Redesigning a minibinder against PilT

The target is the twitching motility protein PilT from the PVC group of bacteria.

Target sequence: MAGGFPVRLLLDTSAVLHLAAGSLPPQATDVLRAGTPATISPVTPWELAIKVKGGKLTLPLPPLEYVISLTNRYRLAFSPASLDAPLLCAAADLPLIHRDPFDRILVATAIREQFAIVTPDRTIGSYPGVTTVW

Starting binder sequence: QPDEDDELNFLIAKGLVREYVKAVEEGDPDKAEELKKGYRKAAKKLLKKAEKLGLDQEDIDEFIAILEQ

Here is the predicted structure of the unmutated complex.
Amino acid sequence: MAGGFPVRLLLDTSAVLHLAAGSLPPQATDVLRAGTPATISPVTPWELAIKVKGGKLTLPLPPLEYVISLTNRYRLAFSPASLDAPLLCAAADLPLIHRDPFDRILVATAIREQFAIVTPDRTIGSYPGVTTVW
Amino acid sequence: QPDEDDELNFLIAKGLVREYVKAVEEGDPDKAEELKKGYRKAAKKLLKKAEKLGLDQEDIDEFIAILEQ
Repeated sequence: MAGGFPVRLLLDTSAVLHLAAGSLPPQATDVLRAGTPATISPVTPWELAIKVKGGKLTLPLPPLEYVISLTNRYRLAFSPASLDAPLLCAAADLPLIHRDPFDRILVATAIREQFAIVTPDRTIGSYPGVTTVW
Repeated sequence: QPDEDDELNFLIAKGLVREYVKAVEEGDPDKAEELKKGYRKAAKKLLKKAEKLGLDQEDIDEFIAILEQ
């Protein structure tokens, strides 16, 4: 039996929104339909909240409530992984391939907790130790 | 990247439309009206960017139809 299927998935903000919009590519859709556990990071409602505060995004609900509604609708869970000081410092120490702190925290999370990241961002796949699905 | 926020706003809008259509298909008009009322402001902002976001005419027409019901 082939063992190339990811054990756990971590969706980035774009992937969660693609799921809601019905525009996930077939590979990502197939992995989710196979029942692979799918999670999101607390980074997602944080990123959305910052962007709404800055006038960049419009949401129909407060950001945390909006994200919770998506988790209920699409059977996602928040990752149990703690965003503790060691993790945040590990994100800061990553090679400067991607400079966005949200993405760097996701990468550090995926490395430590062995998630595959569902993301349209090809730059994230360039980090050593990171598997992406798209 | 300069257009990332525009892409996120497009995805949010498209997700709202899909939720509305599902509520109508499931015969839940109270939910559909709640979605329309609660989401109107977001949809109006996104229609202002429709040409820039690359929304096709079918998506634009669907949004307009929902807002006008």

Every structure and binding outcome here comes from computation, and none has been measured.

Problem: Is the p.Asn9Thr mutant predicted to strengthen or weaken binding to the target?

Solution: Neither; predicted binding stays about the same, and the starting binder remains the reference. Asn9, in the binder's first helix, hydrogen-bonds to the backbone of target Lys56 and Thr58 and rests against Leu57. The shorter threonine only grazes this loop, so those bonds appear dispensable.

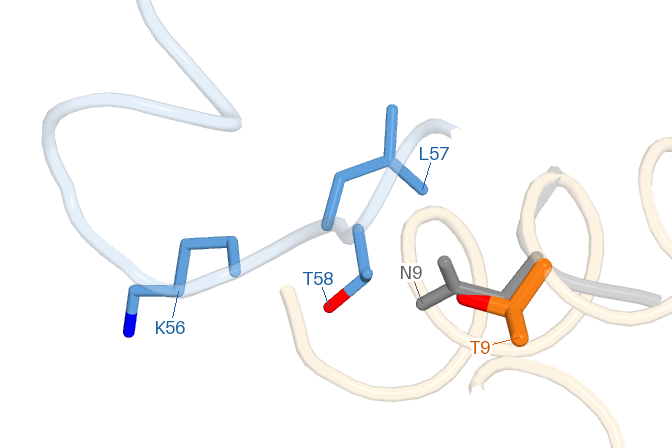
The p.Asn9Thr swap beside target Lys56, Leu57 and Thr58, with the old side chain gray, the new one orange and target residues blue. Each close-up shows one of several predicted models, with close polar atoms joined by dashes; the description keeps to bonds found in a majority of the models.

Problem: How does p.Pro2Met alter the interaction between binder and target?

Solution: The predicted interaction is enhanced, and this mutant becomes the reference. Position 2 lies in the loop before the binder's first helix, where neither proline nor methionine keeps hold of the target. The contacts do not explain the gain.

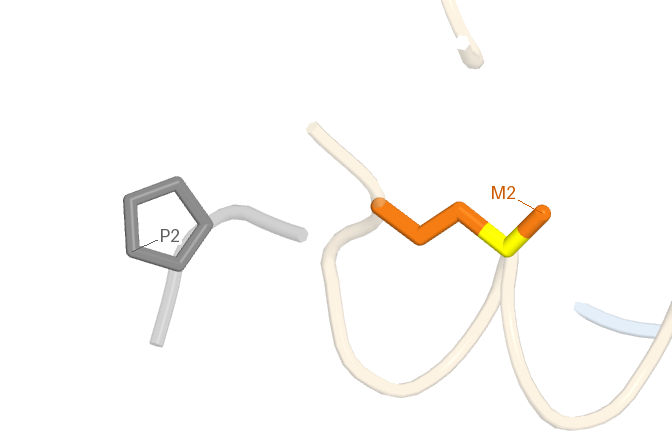
The p.Pro2Met swap, with the old binder laid onto the new pose and no target residue close enough to draw.

Problem: What does p.Glu4Asp + p.Ala42Met do to affinity?

Solution: It leaves predicted affinity about where it was, so neither swap is kept. Binder Glu4 sits near the target's Glu47, a like charge, while the shorter aspartate has no lasting contact. On the second helix, Met42 leans on target Thr58, which alanine only brushed. Both changes look sensible, yet together they bring no clear benefit.

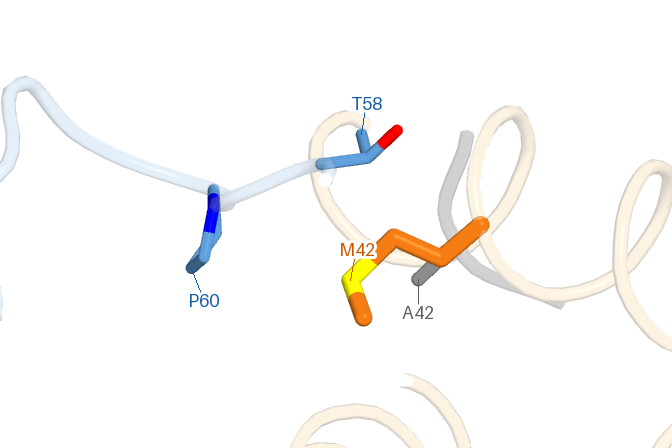
The p.Ala42Met swap near target Thr58 and Pro60.

Problem: Does p.Leu11Phe + p.Lys45Gln lose or gain affinity relative to the reference?

Solution: It loses predicted affinity and is dropped. Binder Leu11 nestles against the target's Leu17, His18 and Ala21; phenylalanine keeps these partners and reaches Ser23. On the second helix, Gln45 hydrogen-bonds to target Thr58, which lysine only skimmed. A rigid ring may suit the patch less well than leucine, though this pair cannot separate the swaps.

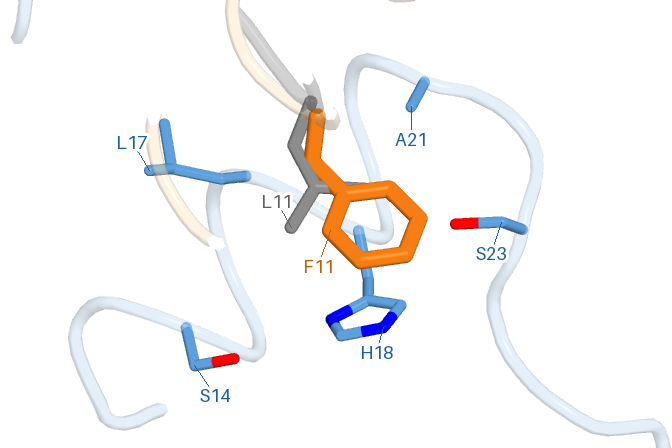
The p.Leu11Phe swap among target Leu17, His18, Ala21 and Ser23.

Problem: Does p.Asn9Leu + p.Glu19Gln make the association less stable?

Solution: Yes, the modelled association becomes less stable, and the reference stands. Leucine at binder position 9 cannot make asparagine's hydrogen bonds to the target loop. Gln19, late in the first helix, bonds to target Arg73, Tyr74 and the Ala20 backbone, improving on glutamate's faint contacts. Meanwhile, binder Leu8 loses target Leu57, and binder Ile12 trades target Leu59 for Leu57. Since Thr9 shed the same hydrogen bonds harmlessly, this shifted packing may matter more.

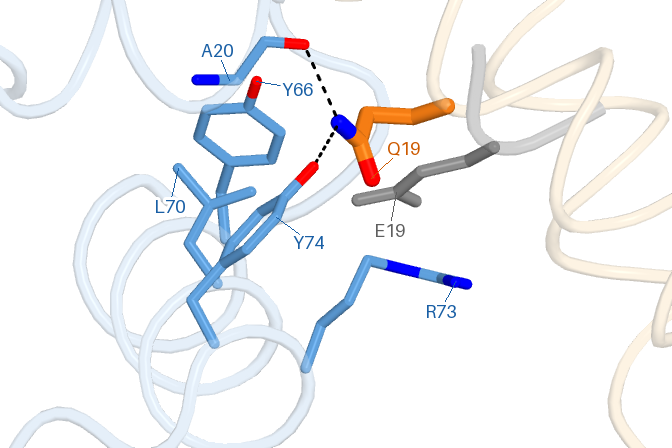
The p.Glu19Gln swap near target Ala20, Arg73 and Tyr74.

Problem: Is p.Asp5Trp + p.Gly38Ile predicted to strengthen or weaken binding?

Solution: It is predicted to weaken binding greatly and is discarded. Binder Asp5 forms a salt bridge with target Lys51 and lies against Lys56. Tryptophan touches both lysines but offers no countercharge, and binder Glu4 picks up the bridge. On the second helix, Ile38 presses on target Pro60, which glycine hardly reached. The missing acid or the added bulk at either site could be responsible.

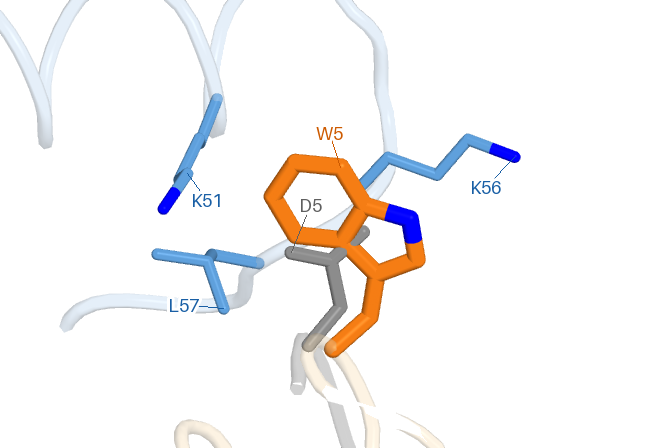
The p.Asp5Trp swap beside target Lys51, Lys56 and Leu57.

Problem: How does p.Leu11Gln + p.Gly15Tyr alter the interaction?

Solution: The predicted interaction is sharply diminished, so the reference holds. Gln11 keeps leucine's partners and adds a hydrogen bond to target Ser23, but brings a polar amide to a largely greasy patch. One helical turn along, Tyr15 lies against target Ala20, Ala21 and Tyr66, where glycine just skirted the alanines. Binder Lys14 loses target Ala21, perhaps because the ring props the helices apart.

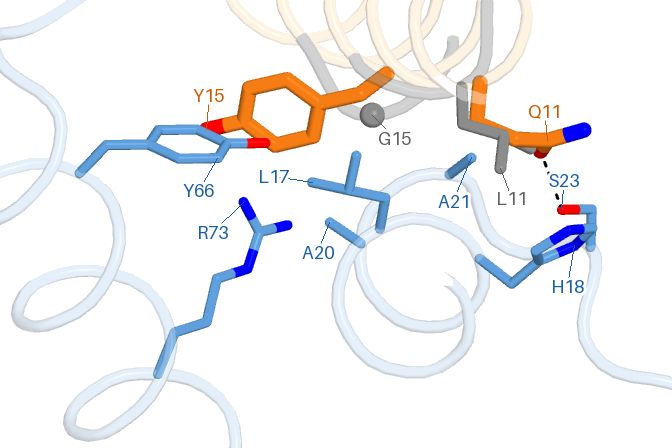
The p.Leu11Gln + p.Gly15Tyr swaps near target Leu17, Ala20, Ala21, Ser23 and Tyr66.

Problem: What does p.Val17Met + p.Glu19Ala do to affinity?

Solution: It raises predicted affinity, and both swaps join the reference. Binder position 17 has no persistent contact as valine or methionine. Ala19 sits against target Arg73, whereas glutamate only brushed Arg73 and Tyr74. Alanine is compact and favors helices, which may help here, but the credit belongs to the pair.

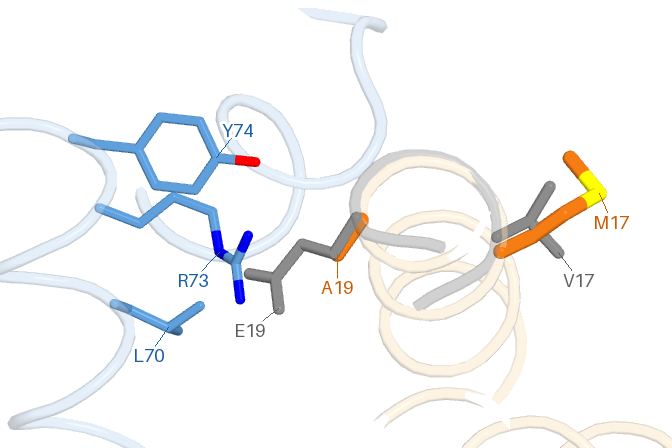
The p.Val17Met + p.Glu19Ala swaps, with target Leu70, Arg73 and Tyr74.

Problem: Does p.Leu11Glu + p.Ile12Trp lose or gain affinity?

Solution: It loses a great deal of predicted affinity and is set aside. In the reference, binder Leu11 covers target Leu17, His18 and Ala21, while Ile12 meets Leu17, Leu57 and Leu59. The mutant cannot be placed reliably, so its contacts are unknown. A charge and a very large ring in this hydrophobic center plausibly disrupt the fit.

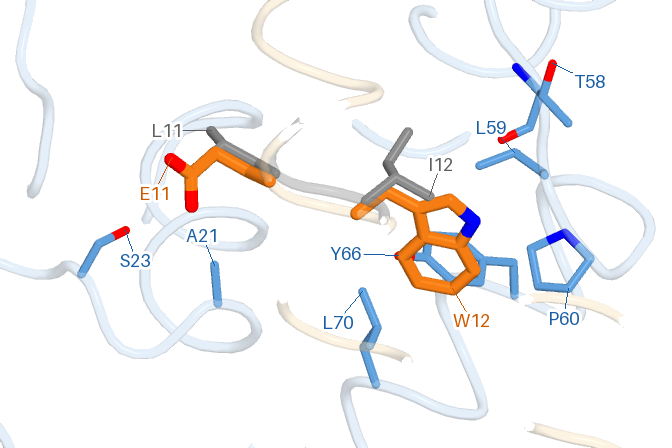
The p.Leu11Glu + p.Ile12Trp mutant laid onto the earlier design's pose, near target Ala21, Ser23, Leu59 and Tyr66.

Problem: Does p.Lys31Phe + p.Asp61Arg make the association less stable?

Solution: Yes, it is predicted to be far less stable, and neither swap is kept. Binder Lys31, on the second helix, has no regular target partner, and phenylalanine merely grazes target Arg73. Position 61, on the third helix, stays clear of the target either way. The contacts leave the loss unexplained; an effect on the binder's own fold is possible.

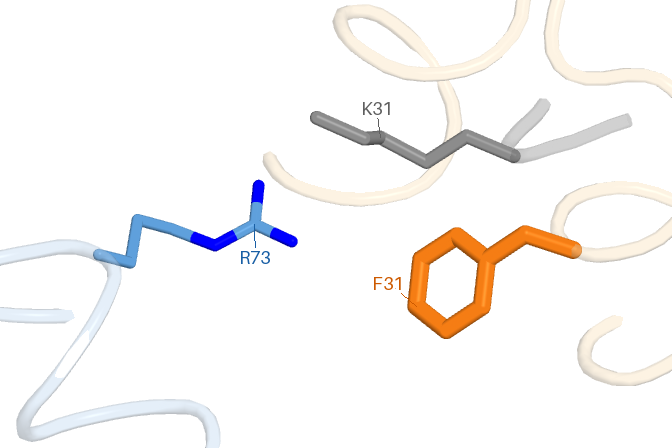
The p.Lys31Phe swap near target Arg73.

Problem: Is p.Leu11Phe + p.Ile12Val predicted to strengthen or weaken binding?

Solution: It is predicted to weaken binding, leaving the reference in place. Phe11 meets the same target residues as leucine. Val12, a carbon smaller than isoleucine, keeps target Leu17 and Leu59 but lets go of Leu57, as does binder Leu8. Looser packing could contribute, although Phe11 has now appeared in another weakened mutant too.

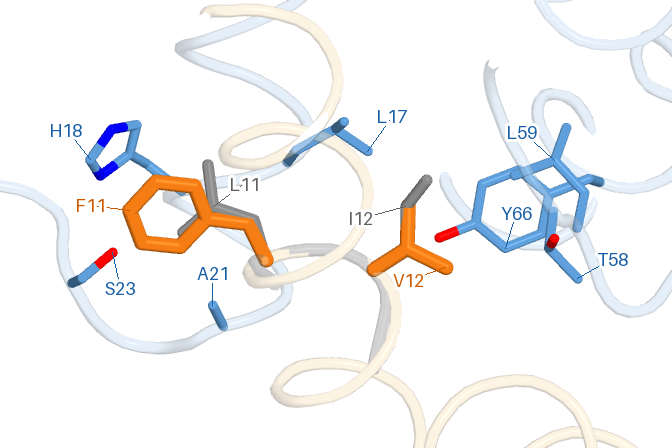
The p.Leu11Phe + p.Ile12Val swaps near target Leu17, His18, Ala21 and Leu59.

Problem: How does p.Leu8Tyr + p.Leu53Ile alter the interaction?

Solution: The predicted interaction is enhanced, making this the new reference. Binder Leu8 touches target Leu17, Lys51 and Leu57. Tyrosine keeps them, extends to Thr13, Ser14 and Leu48, and hydrogen-bonds to Glu47, while binder Glu4 gains a salt bridge to target Lys51. A ring with a polar tip seems well matched to this partly greasy, partly charged pocket. Binder position 53 stays off the interface, so Tyr8 is the likelier cause, though it is not tested alone.

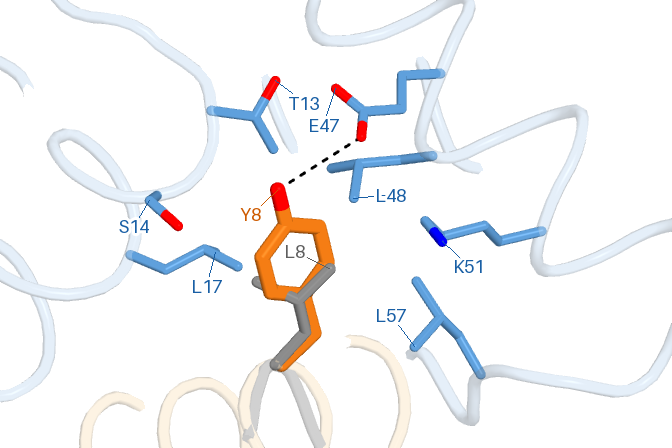
The p.Leu8Tyr swap among target Thr13, Ser14, Leu17, Glu47, Leu48, Lys51 and Leu57.

Problem: What does p.Glu4Lys + p.Ile12Phe do to affinity?

Solution: It reduces predicted affinity steeply, and the mutant is dropped. Lys4 gives up glutamate's bridge to target Lys51 for bridges to Glu47, Asp100 and Asp103. Phe12 retains isoleucine's partners, target Leu17 and Leu59, and adds Leu48, Leu57 and Tyr66. The richer contacts do not account for the result, though the ring may be crowding the center of the interface.

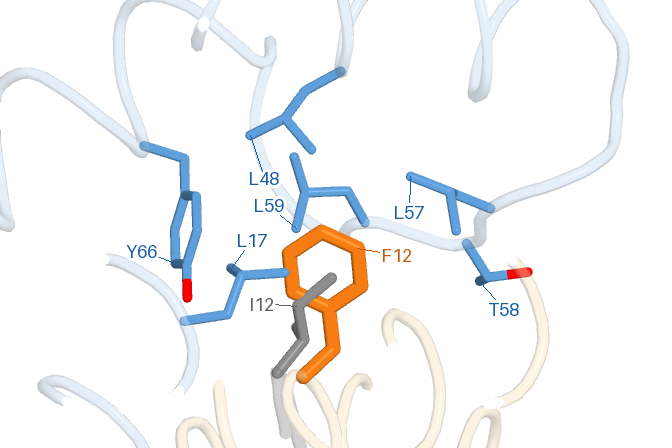
The p.Ile12Phe swap among target Leu17, Leu48, Leu57, Leu59 and Tyr66.

Problem: Does p.Leu11Phe + p.Ile12Leu lose or gain affinity?

Solution: It loses predicted affinity and is not kept. Phe11 again adds target Ser23 to leucine's contacts. Leu12 holds target Leu59 but trades Leu17 for Tyr66, and binder Asn9 loses its bond to the target's Thr58 backbone. Leucine and isoleucine are the same size but branch differently, so shape may matter, although Phe11 could explain the loss by itself.

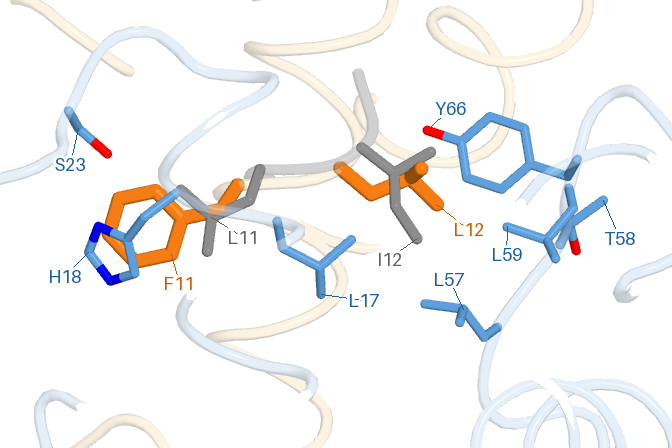
The p.Leu11Phe + p.Ile12Leu swaps near target Leu17, His18, Ser23, Leu59 and Tyr66.

Problem: Does p.Asn9Ser + p.Lys45Gln make the association less stable?

Solution: No, predicted stability is about the same, and the reference stays. Like threonine, Ser9 gives up asparagine's bonds to the target backbone and only skims Lys56 and Leu57. Gln45 rests on target Thr58 as lysine did, and binder Lys41 gains a bond to the target's Leu59 backbone. Gln45 seems tolerated, which points toward Phe11 as the problem in their earlier pairing.

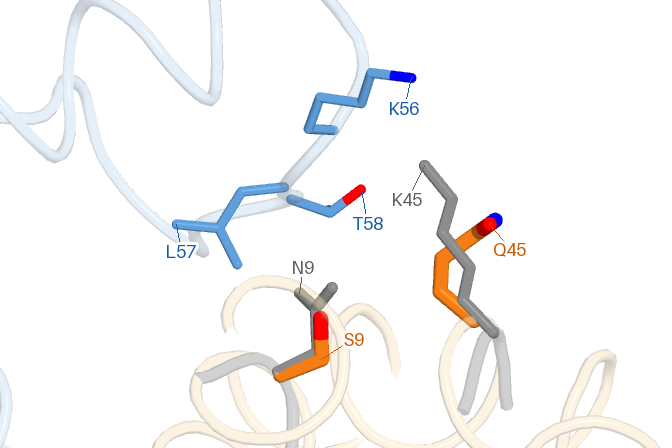
The p.Asn9Ser + p.Lys45Gln swaps beside target Lys56, Leu57 and Thr58.

Problem: Is p.Leu35Tyr predicted to strengthen or weaken binding?

Solution: Neither; predicted binding hardly moves, and the swap is left out. On the binder's second helix, Leu35 brushes target Arg73, while tyrosine brushes Leu61 and Ser69. Exchanging one glancing contact for another apparently achieves little.

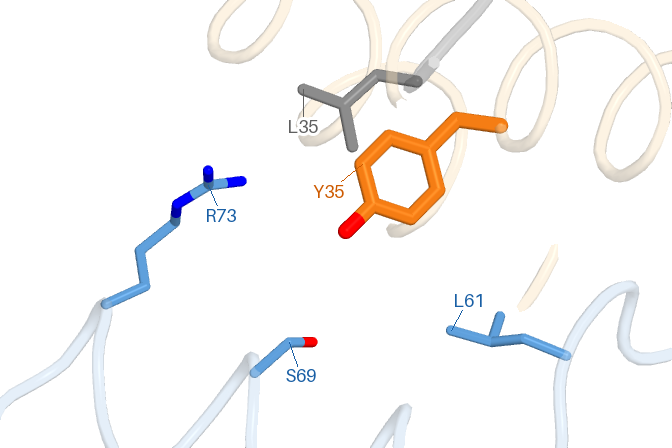
The p.Leu35Tyr swap near target Leu61, Ser69 and Arg73.

Problem: How does p.Leu11Glu + p.Ala19Gln alter the interaction?

Solution: The predicted interaction is diminished, so the reference stands. Glu11 keeps leucine's partners and hydrogen-bonds to target Ser23, but that may not repay the cost of stripping water from a charged group. Gln19 lies more fully against target Arg73 than alanine does here. Each of these residues has appeared in another weakened mutant, so either could contribute.

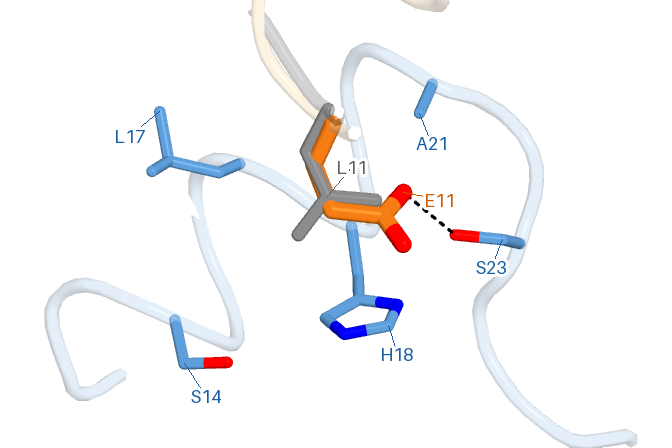
The p.Leu11Glu swap among target Leu17, His18, Ala21 and Ser23.

Problem: What does p.Arg18Leu do to affinity?

Solution: It leaves predicted affinity essentially alone and is not adopted. Binder Arg18 hydrogen-bonds to the backbone of target Ala20 and lies over Ala21 and Gly22. Leucine keeps only Ala21, suggesting that the bond adds little, perhaps because water can readily replace it.

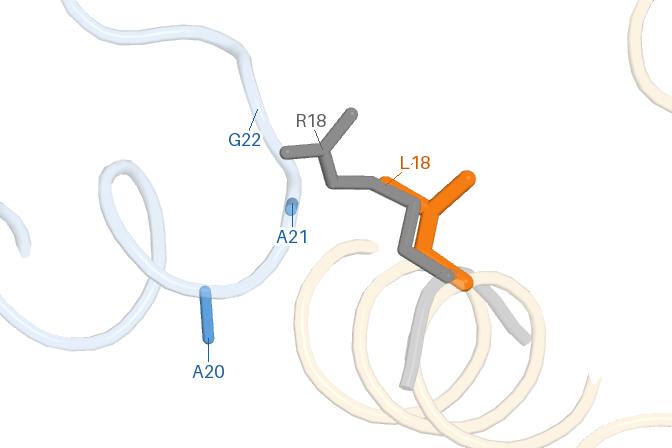
The p.Arg18Leu swap beside target Ala20, Ala21 and Gly22.

The best design carries p.Pro2Met + p.Leu8Tyr + p.Val17Met + p.Glu19Ala + p.Leu53Ile. It is predicted to bind far better than the starting binder, with a confidently modelled interface.

Final binder sequence: QMDEDDEYNFLIAKGLMRAYVKAVEEGDPDKAEELKKGYRKAAKKLLKKAEKIGLDQEDIDEFIAILEQ

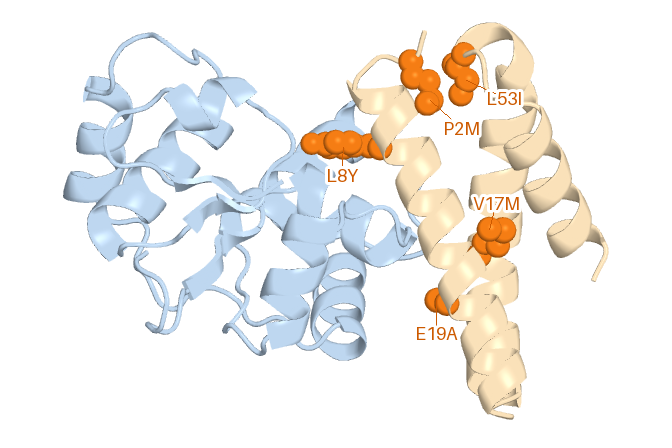
The final complex, with the target pale blue, the binder pale orange and side chains that differ from the start as orange spheres.

So what does this target want? The predictions favor an interface carried by binder positions 8, 11 and 12. Tyrosine at 8 fills the pocket by target Leu17, Leu48 and Lys51 and offers its hydroxyl to Glu47. Leucine at 11 and isoleucine at 12 supply medium-sized hydrophobic side chains for the surface around target Leu17, Ala21 and Leu59. Every mutant replacing either fares worse, although each also carries another swap.

Around that center, the predictions favor keeping acids at binder positions 4 and 5 near target Lys51, and small residues at 15, 19 and 38, again on evidence from paired swaps. Position 9 accepts small polar side chains, while 18, 35, 42 and 45 show some latitude. Met2 helps without lasting target contact, and Met17 and Ile53 accompany gains.

The predictions argue against polar or charged residues at binder position 11, aromatic rings at 11, 12 or 15, and casual changes away from the interface. Extra contacts alone are a poor guide, since several mutants gain them and still lose predicted affinity.